We start with a 115-residue nanobody that sits against its target, an Xcc1710-like domain-containing protein from Burkholderiales, mainly through CDR2 and CDR3.

Here is the target: MKLQPDFSPDTQMVSAYGPGYVEVNGVRHTSACVFAPQQAPKPWGAEHVGALLPAHIDALLLDPLPEVVLIGTGREQHLLPAALMRQLISRRIGWEVMDTAAACRTYNILAGEGRHVLAALMIE

And here is the starting binder: QLQLVESGGGLVQAGGSMRLSCAASRNIDRFQVGWHRQAPGKQRELVAKILGDRAAYADSVKGRFTISRDNTKNTVYLQMNSLKVEDTAVYYCAAMDTDEIETYWGQGTQVTVSS

Modelled complex:
């Protein structure tokens, strides 16, 4: 059973973004990071598309599992091999790949609706 | 451009009530709106925020303050009850556009709680 994320003062929302950074709840991040409405940003390690490994996708399988994962590929949208997404597919987790700016905007819309969204962002 | 104008501040006795208003110059339905306060010599702190119909409060005000919105008037309110001297601060309205990811601030309104 999935629970809808609680809304609290610490609910994570993107507050700004630009070249080389994403700001979440007023805190700036300059390296690839993962966050969700109930989880503050933590390092992801996948700094660009060419460095993305299955282990980075495994790291997105949080408890509780996200309903949808938004992958931001940096300044531009890049295609990702479908084989890397196998763990998300097998667990019926939705996923979308887009440039990081679009991921920030989509994340805020979904988080604002109370959805269990997770953002995994490469920051360029 | 979005302009935010706070009103409703002033002097109130401890134990009293006061309602602050934050009037926006245009529609803010999609905005996360928060009330922050800054007491003399202290850092600005979040007091309450609202997104859609979901509200959240700092522990120090939970149960005493209520944030609400009237989308027909583009206005967000902070109802403050059981006021304490330590609630004395300049109160600021902040609105963050969740689509464009931009934050706007009002100029603040003074709340002074006397014993």
């Amino acid at each position: 059973m999935k629970l809808q994320p609680d809304f609290s003062p610490d609910t994570q929302m993107v507050s700004a973004y630009g070249p080389g950074y994403v700001e979440v709840n007023g805190v700036r991040h300059t390296s690839a990071c993962v966050f969700a409405p109930q989880q503050a940003p933590k390092p992801w390690g996948a700094e660009h598309v060419g460095a993305l490994l299955p282990a980075h996708i495994d790291a997105l399988l949080l408890d509780p599992l996200p309903e949808v994962v938004l992958i931001g590929t940096g300044r531009e949208q890049h295609l990702l091999p479908a084989a890397l997404m196998r763990q998300l597919i097998s667990r019926r987790i939705g996923w979308e790949v887009m440039d990081t700016a679009a991921a920030c905007r989509t994340y805020n819309i979904l988080a604002g609706e109370g959805r269990h969204v997770l953002a995994a962002l490469m920051i360029e | 451009q979005l302009q935010l104008v706070e009103s409703g501040g002033g002097l109130v006795q401890a134990g009293g009530s006061m309602r602050l208003s934050c009037a926006a110059s245009r529609n803010i339905d999609r905005f996360q709106v928060g009330w922050h306060r800054q007491a003399p010599g202290k850092q600005r702190e979040l007091v309450a925020k609202i997104l859609g119909d979901r509200a959240a409060y700092a522990d120090s005000v939970k149960g005493r303050f209520t944030i609400s919105r009237d989308n027909t008037k583009n206005t967000v309110y902070l109802q403050m009850n059981s006021l304490k001297v330590e609630d004395t601060a300049v109160y600021y309205c902040a609105a963050m556009d969740t689509d464009e990811i931009e934050t706007y601030w009002g100029q603040g309104t003074q709340v002074t709680v006397s014993s």

Numbering is sequential along each chain, with no antibody scheme. Nothing here is measured in a lab: every structure and every outcome is computed.

In CDR2, the binder's K49, L51, R54 and A56 gather around F7 on a target loop, while framework L46 rests against target P9. K49 hydrogen-bonds to that loop's backbone, and R54 to the backbone of target A111. From CDR3, I101 lies between target residues V14 to Y17 and the helix carrying C104 and R105. Each round is compared with the baseline, the best design so far.

We begin with A56→V. The predicted direction for binding is downward. The binder's alanine fits against target F7, S8 and P9, and with valine the model cannot place the binder confidently. A branched side chain may be too bulky this close to the loop.

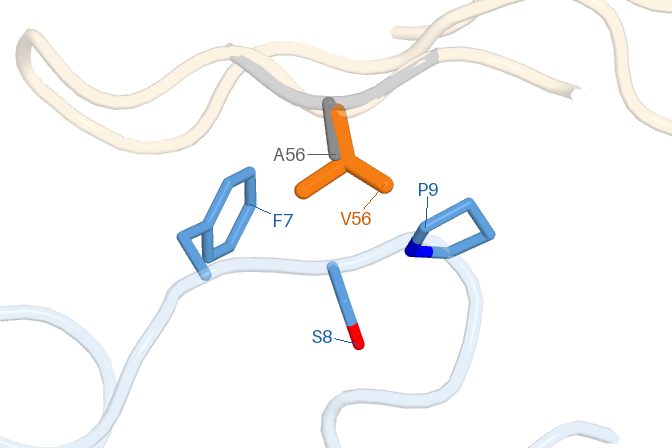
A56→V is overlaid on the earlier pose, with the old side chain gray, the new one orange, and target F7, S8 and P9 blue. Only one of the repeated predictions is pictured each time, with dashes for its possible hydrogen bonds; the text goes by what most predictions agree on, which may be fewer bonds.

With I50→L in place, predicted binding falls. The isoleucine only grazes target F7, yet the leucine variant has no reliable pose. Direct contact explains little here; perhaps the isoleucine's shape helps position its CDR2 neighbours.

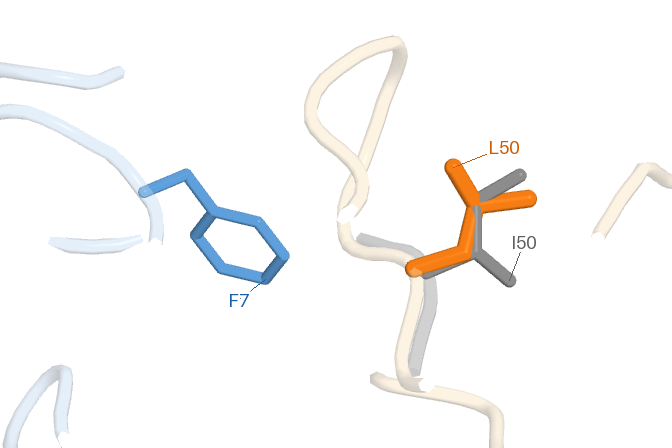
I50→L is overlaid on the earlier pose beside target F7.

Next comes a pair, R54→N/A56→S, which, per the model, probably impairs recognition of the target. Both original residues lie against target F7, and the arginine also reaches the backbone of target A111. Asparagine may be too short for that, but with no dependable structure and both changes made together, we cannot divide the blame.

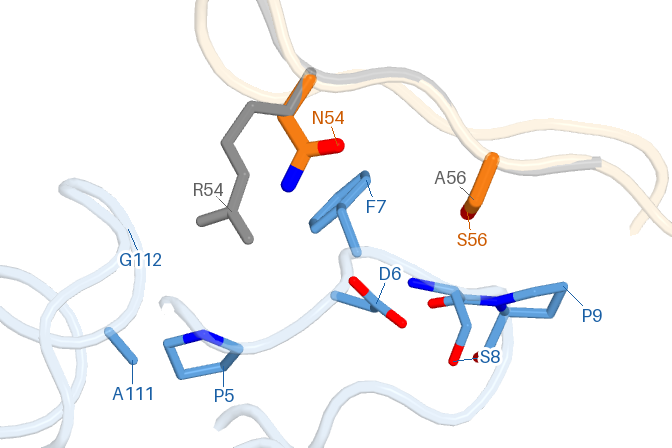
R54→N/A56→S is overlaid on the earlier pose near target F7, S8, P9 and A111.

For binding to the target, Y57→H is predicted to be beneficial. Either ring merely brushes target P9. Elsewhere, binder M96 comes to rest on target S15, and binder K49 loses its hydrogen bond to target S8. These shifts offer no clear explanation, but H57 joins the baseline.

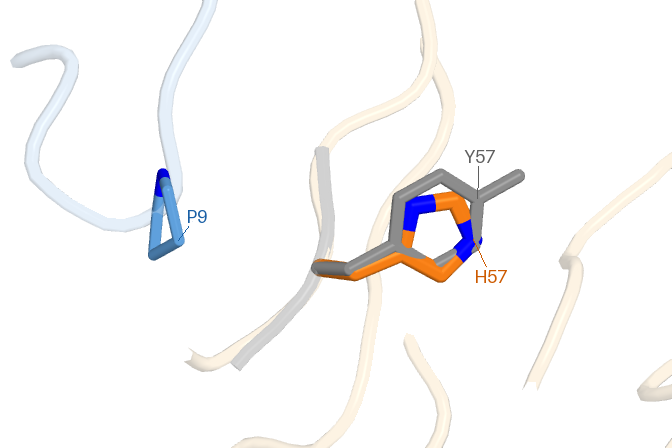
Y57→H is shown beside target P9.

Under T98→N, modelled binding is much worse. This CDR3 threonine makes only glancing contact with target M13 and N108, and the variant finds no convincing placement. A more polar side chain may be a poor neighbour for methionine, or it may alter the shape of CDR3.

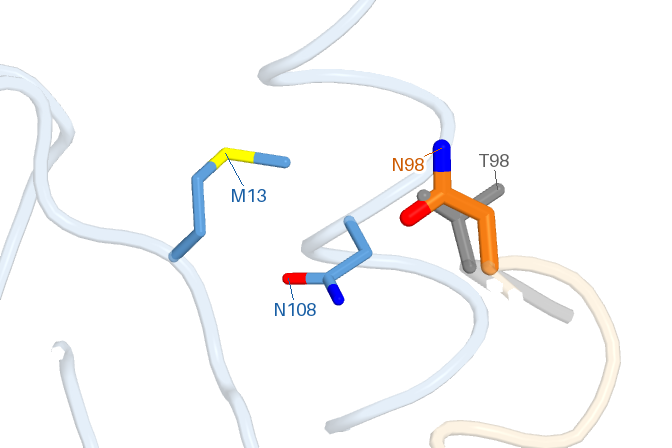
T98→N is shown with target M13 and N108.

K49→F is expected to make the binder far less potent at binding than the baseline. The lysine lays its chain along target F7 and P9 and donates hydrogen bonds to the backbone of P9 and T11. A phenyl ring cannot supply those bonds, which may be part of why no trustworthy pose emerges.

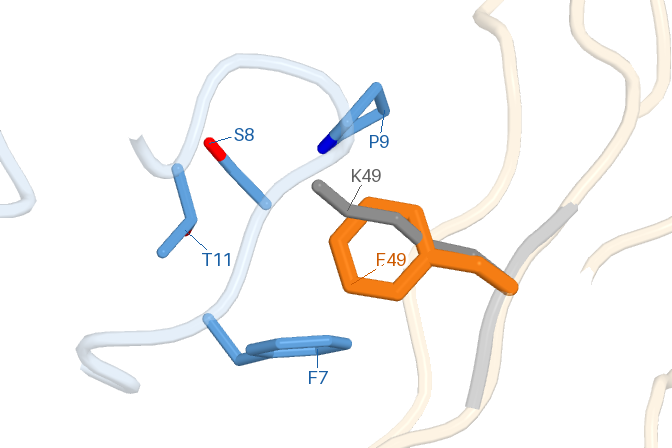
K49→F is overlaid on the earlier pose with target F7, S8, P9 and T11.

Now take T103→S. Predicted binding moves in neither direction. Both side chains sit at the fringe of target S15, so threonine's extra methyl group seems to matter little. We keep T103.

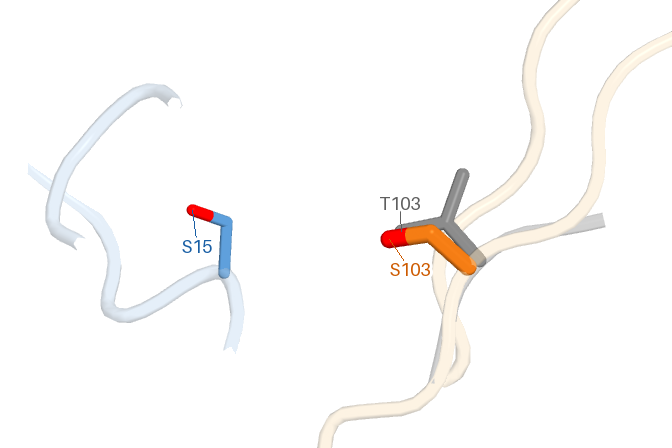
T103→S is shown beside target S15.

With K49→P/R54→L in place, computed binding falls sharply. The baseline's lysine bonds to the target backbone at P9 and T11, and its arginine at A111 and G112. Neither new side chain can do that, and proline may also distort CDR2. The pose becomes uncertain, and this round cannot separate the changes.

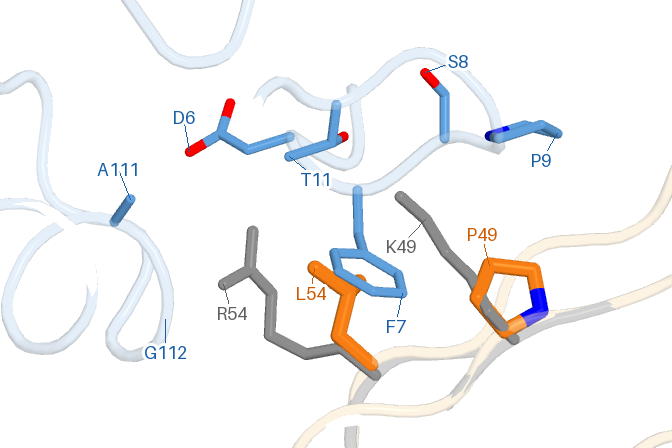
K49→P/R54→L is overlaid on the earlier pose near target F7, P9, T11, A111 and G112.

Per the model, A55→V/A56→V probably impairs recognition severely. Binder A55 hardly meets target F7, whereas A56 sits snugly on F7, S8 and P9. The variant has no reliable placement. Crowding at position 56 would fit our first round, though the valine at 55 may contribute too.

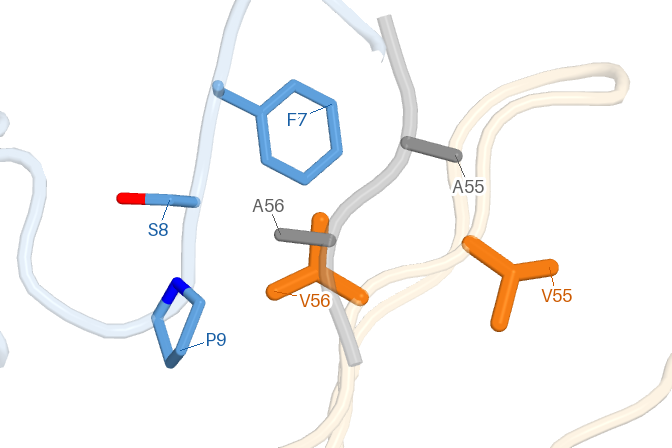
A55→V/A56→V is shown with target F7, S8 and P9.

We turn to M96→L, which the model finds strongly beneficial for binding. Leucine rests on target S15 just as methionine does, and binder T103 gains a hydrogen bond to the S15 backbone. The shorter, less flexible side chain plausibly lets CDR3 settle against the target's strand. We carry L96 forward.

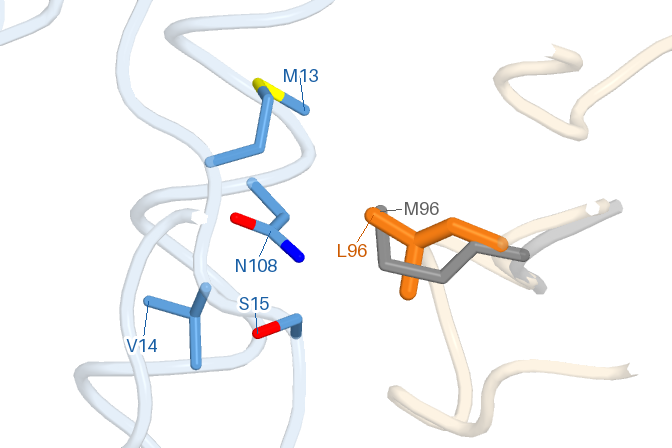
M96→L is shown with target M13, V14, S15 and N108.

Under A55→N/T98→L, predicted binding is better. In the current baseline, T98 lies against target M13, and its backbone hydrogen-bonds to target N108. Leucine gives up that bond but packs against both residues. Position 55 still only skims target F7, while binder K49 regains its bond to target S8. Added nonpolar contact is a tempting explanation, but neither change is tested alone. Both enter the baseline.

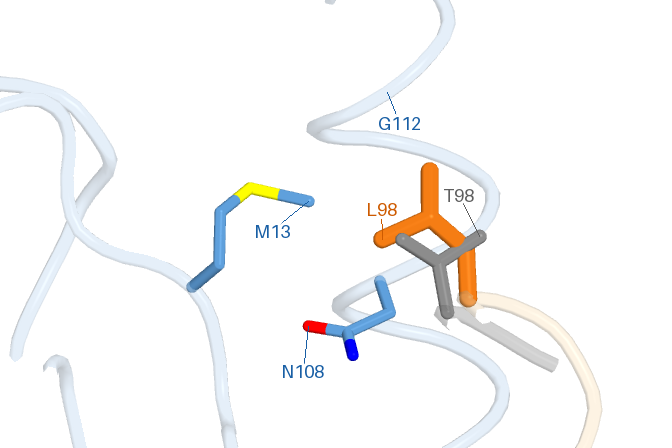
T98→L is shown with target M13, N108 and G112.

A56→S, now by itself, is predicted to leave the binder far less potent at binding. Serine keeps alanine's contacts with target F7, S8 and P9, but binder K49 loses its hydrogen bond to P9. Even an added hydroxyl seems enough to disturb this close fit.

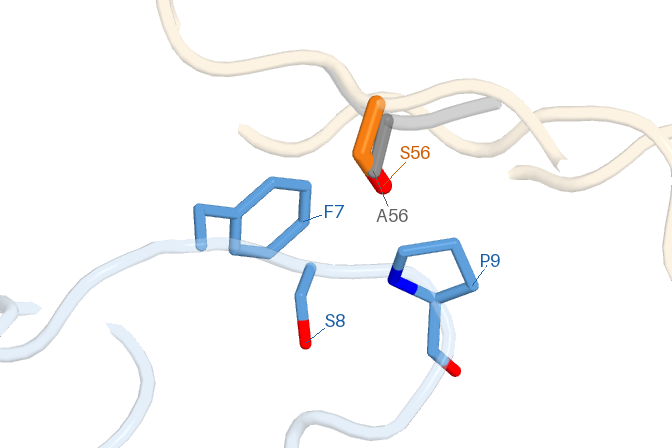
A56→S is shown against target F7, S8 and P9.

What about N55→S? Computed binding shows essentially no shift. Serine, like asparagine, has only marginal contact with target F7, which suggests the interface asks little of this side chain. N55 stays.

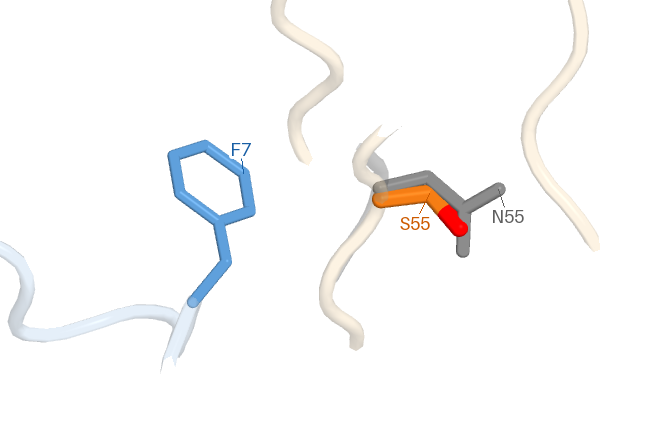
N55→S is shown beside target F7.

With R54→W in place, modelled binding falls steeply. Tryptophan still lies on target F7 and adds contact with G114, but the arginine's hydrogen bond to the backbone of target G112 is gone. Extra aromatic surface apparently cannot replace a flexible, charged donor at the end of this helix.

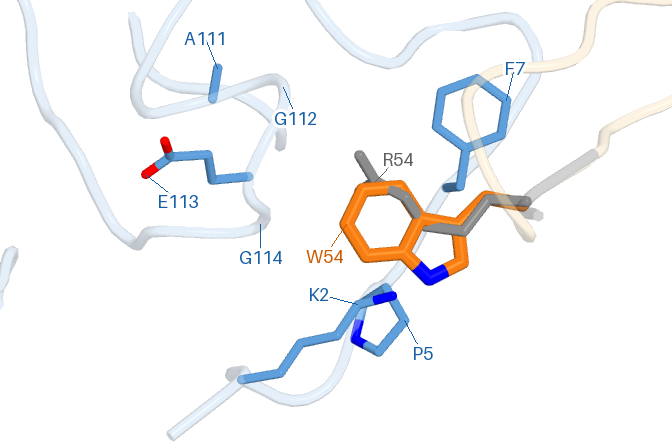
R54→W is shown with target residues including F7, A111, G112 and G114.

According to the model, K49→S probably does great harm to recognition. The baseline's lysine bonds to the backbone of target S8, P9 and T11, and with serine the binder has no settled pose. Serine can donate a hydrogen bond, but it is presumably too short to reach.

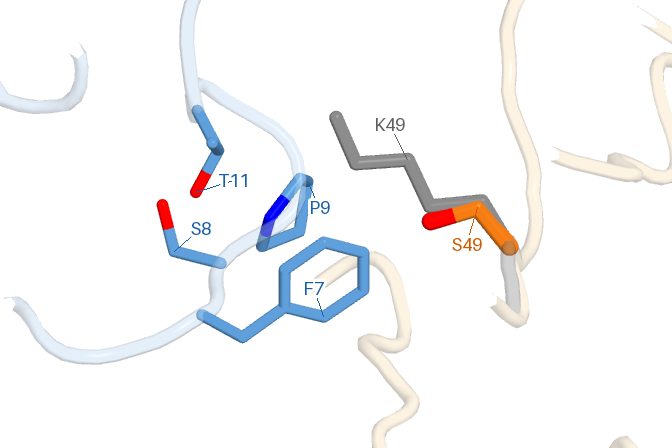
K49→S is overlaid on the earlier pose with target F7, S8, P9 and T11.

For predicted binding, I101→L is detrimental. Leucine holds on to target V14, A16 and R105 but loses S15, Y17 and C104. Binder R54 picks up a bond to the backbone of target A111, without making up the difference. These side chains are isomers, so the position of the branch likely determines the fit.

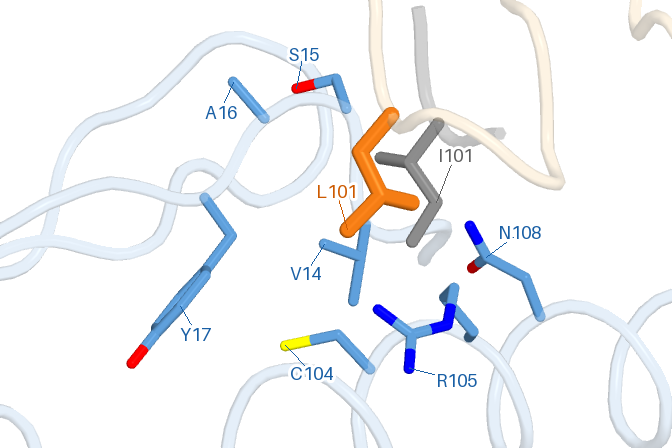
I101→L is shown among target V14, S15, A16, Y17, C104 and R105.

Under I101→H, binding is computed to be much worse. Isoleucine fills the space between the target's strand and helix, while the histidine variant cannot be placed with confidence. A flat, polar ring is probably a poor match in both shape and chemistry.

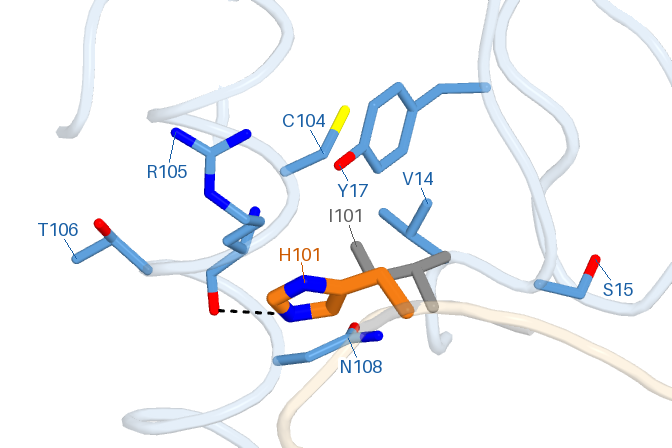
I101→H is shown among target V14, S15, Y17, C104 and R105.

K49→R, the model suggests, renders the binder far less potent at binding than the baseline. Arginine keeps the packing on target F7 and P9 and the bonds to the backbone of S8, P9 and T11, so the contacts do not explain the loss. Its broader tip may fit the loop less comfortably.

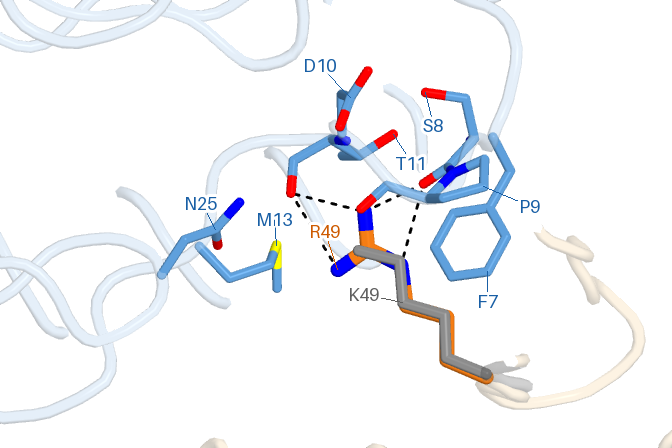
K49→R is shown with target residues including F7, S8, P9 and T11.

The best design of the series therefore carries Y57→H, M96→L and A55→N/T98→L. Its predicted binding is far better than that of the start, and its interface is modelled with confidence.

Here is its sequence: QLQLVESGGGLVQAGGSMRLSCAASRNIDRFQVGWHRQAPGKQRELVAKILGDRNAHADSVKGRFTISRDNTKNTVYLQMNSLKVEDTAVYYCAALDLDEIETYWGQGTQVTVSS

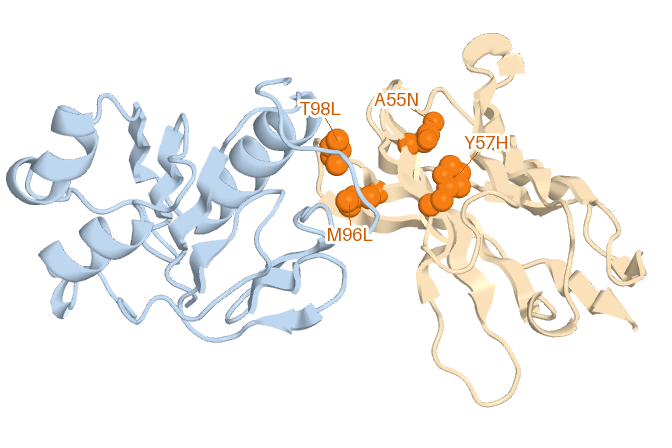
The whole final complex is shown with the target pale blue, the binder pale orange, and side chains that differ from the start as orange spheres.

So what does this target want from a binder? Around its loop from F7 to T11, the predictions favor a closely fitted CDR2. That means lysine at binder position 49 to bond with the loop's backbone, arginine at 54 to lie on target F7 and reach the helix end, and a small alanine at 56. Binder L46 and L51 add packing, though neither is varied here.

Along the target's strand and helix, the predictions favor branched, nonpolar side chains from CDR3: isoleucine at 101, leucine at 96 and, with the caveat that it arrives alongside N55, leucine at 98. At the binder's edges, they prefer histidine to tyrosine at 57 and tolerate serine at 55 or 103.

They argue against added bulk or a hydroxyl at 56, tryptophan at 54, asparagine at 98, histidine at 101, and every replacement tried for K49. Treat conservative changes with care, too: arginine for lysine at 49, and leucine for isoleucine at 50 or 101, all weaken predicted binding.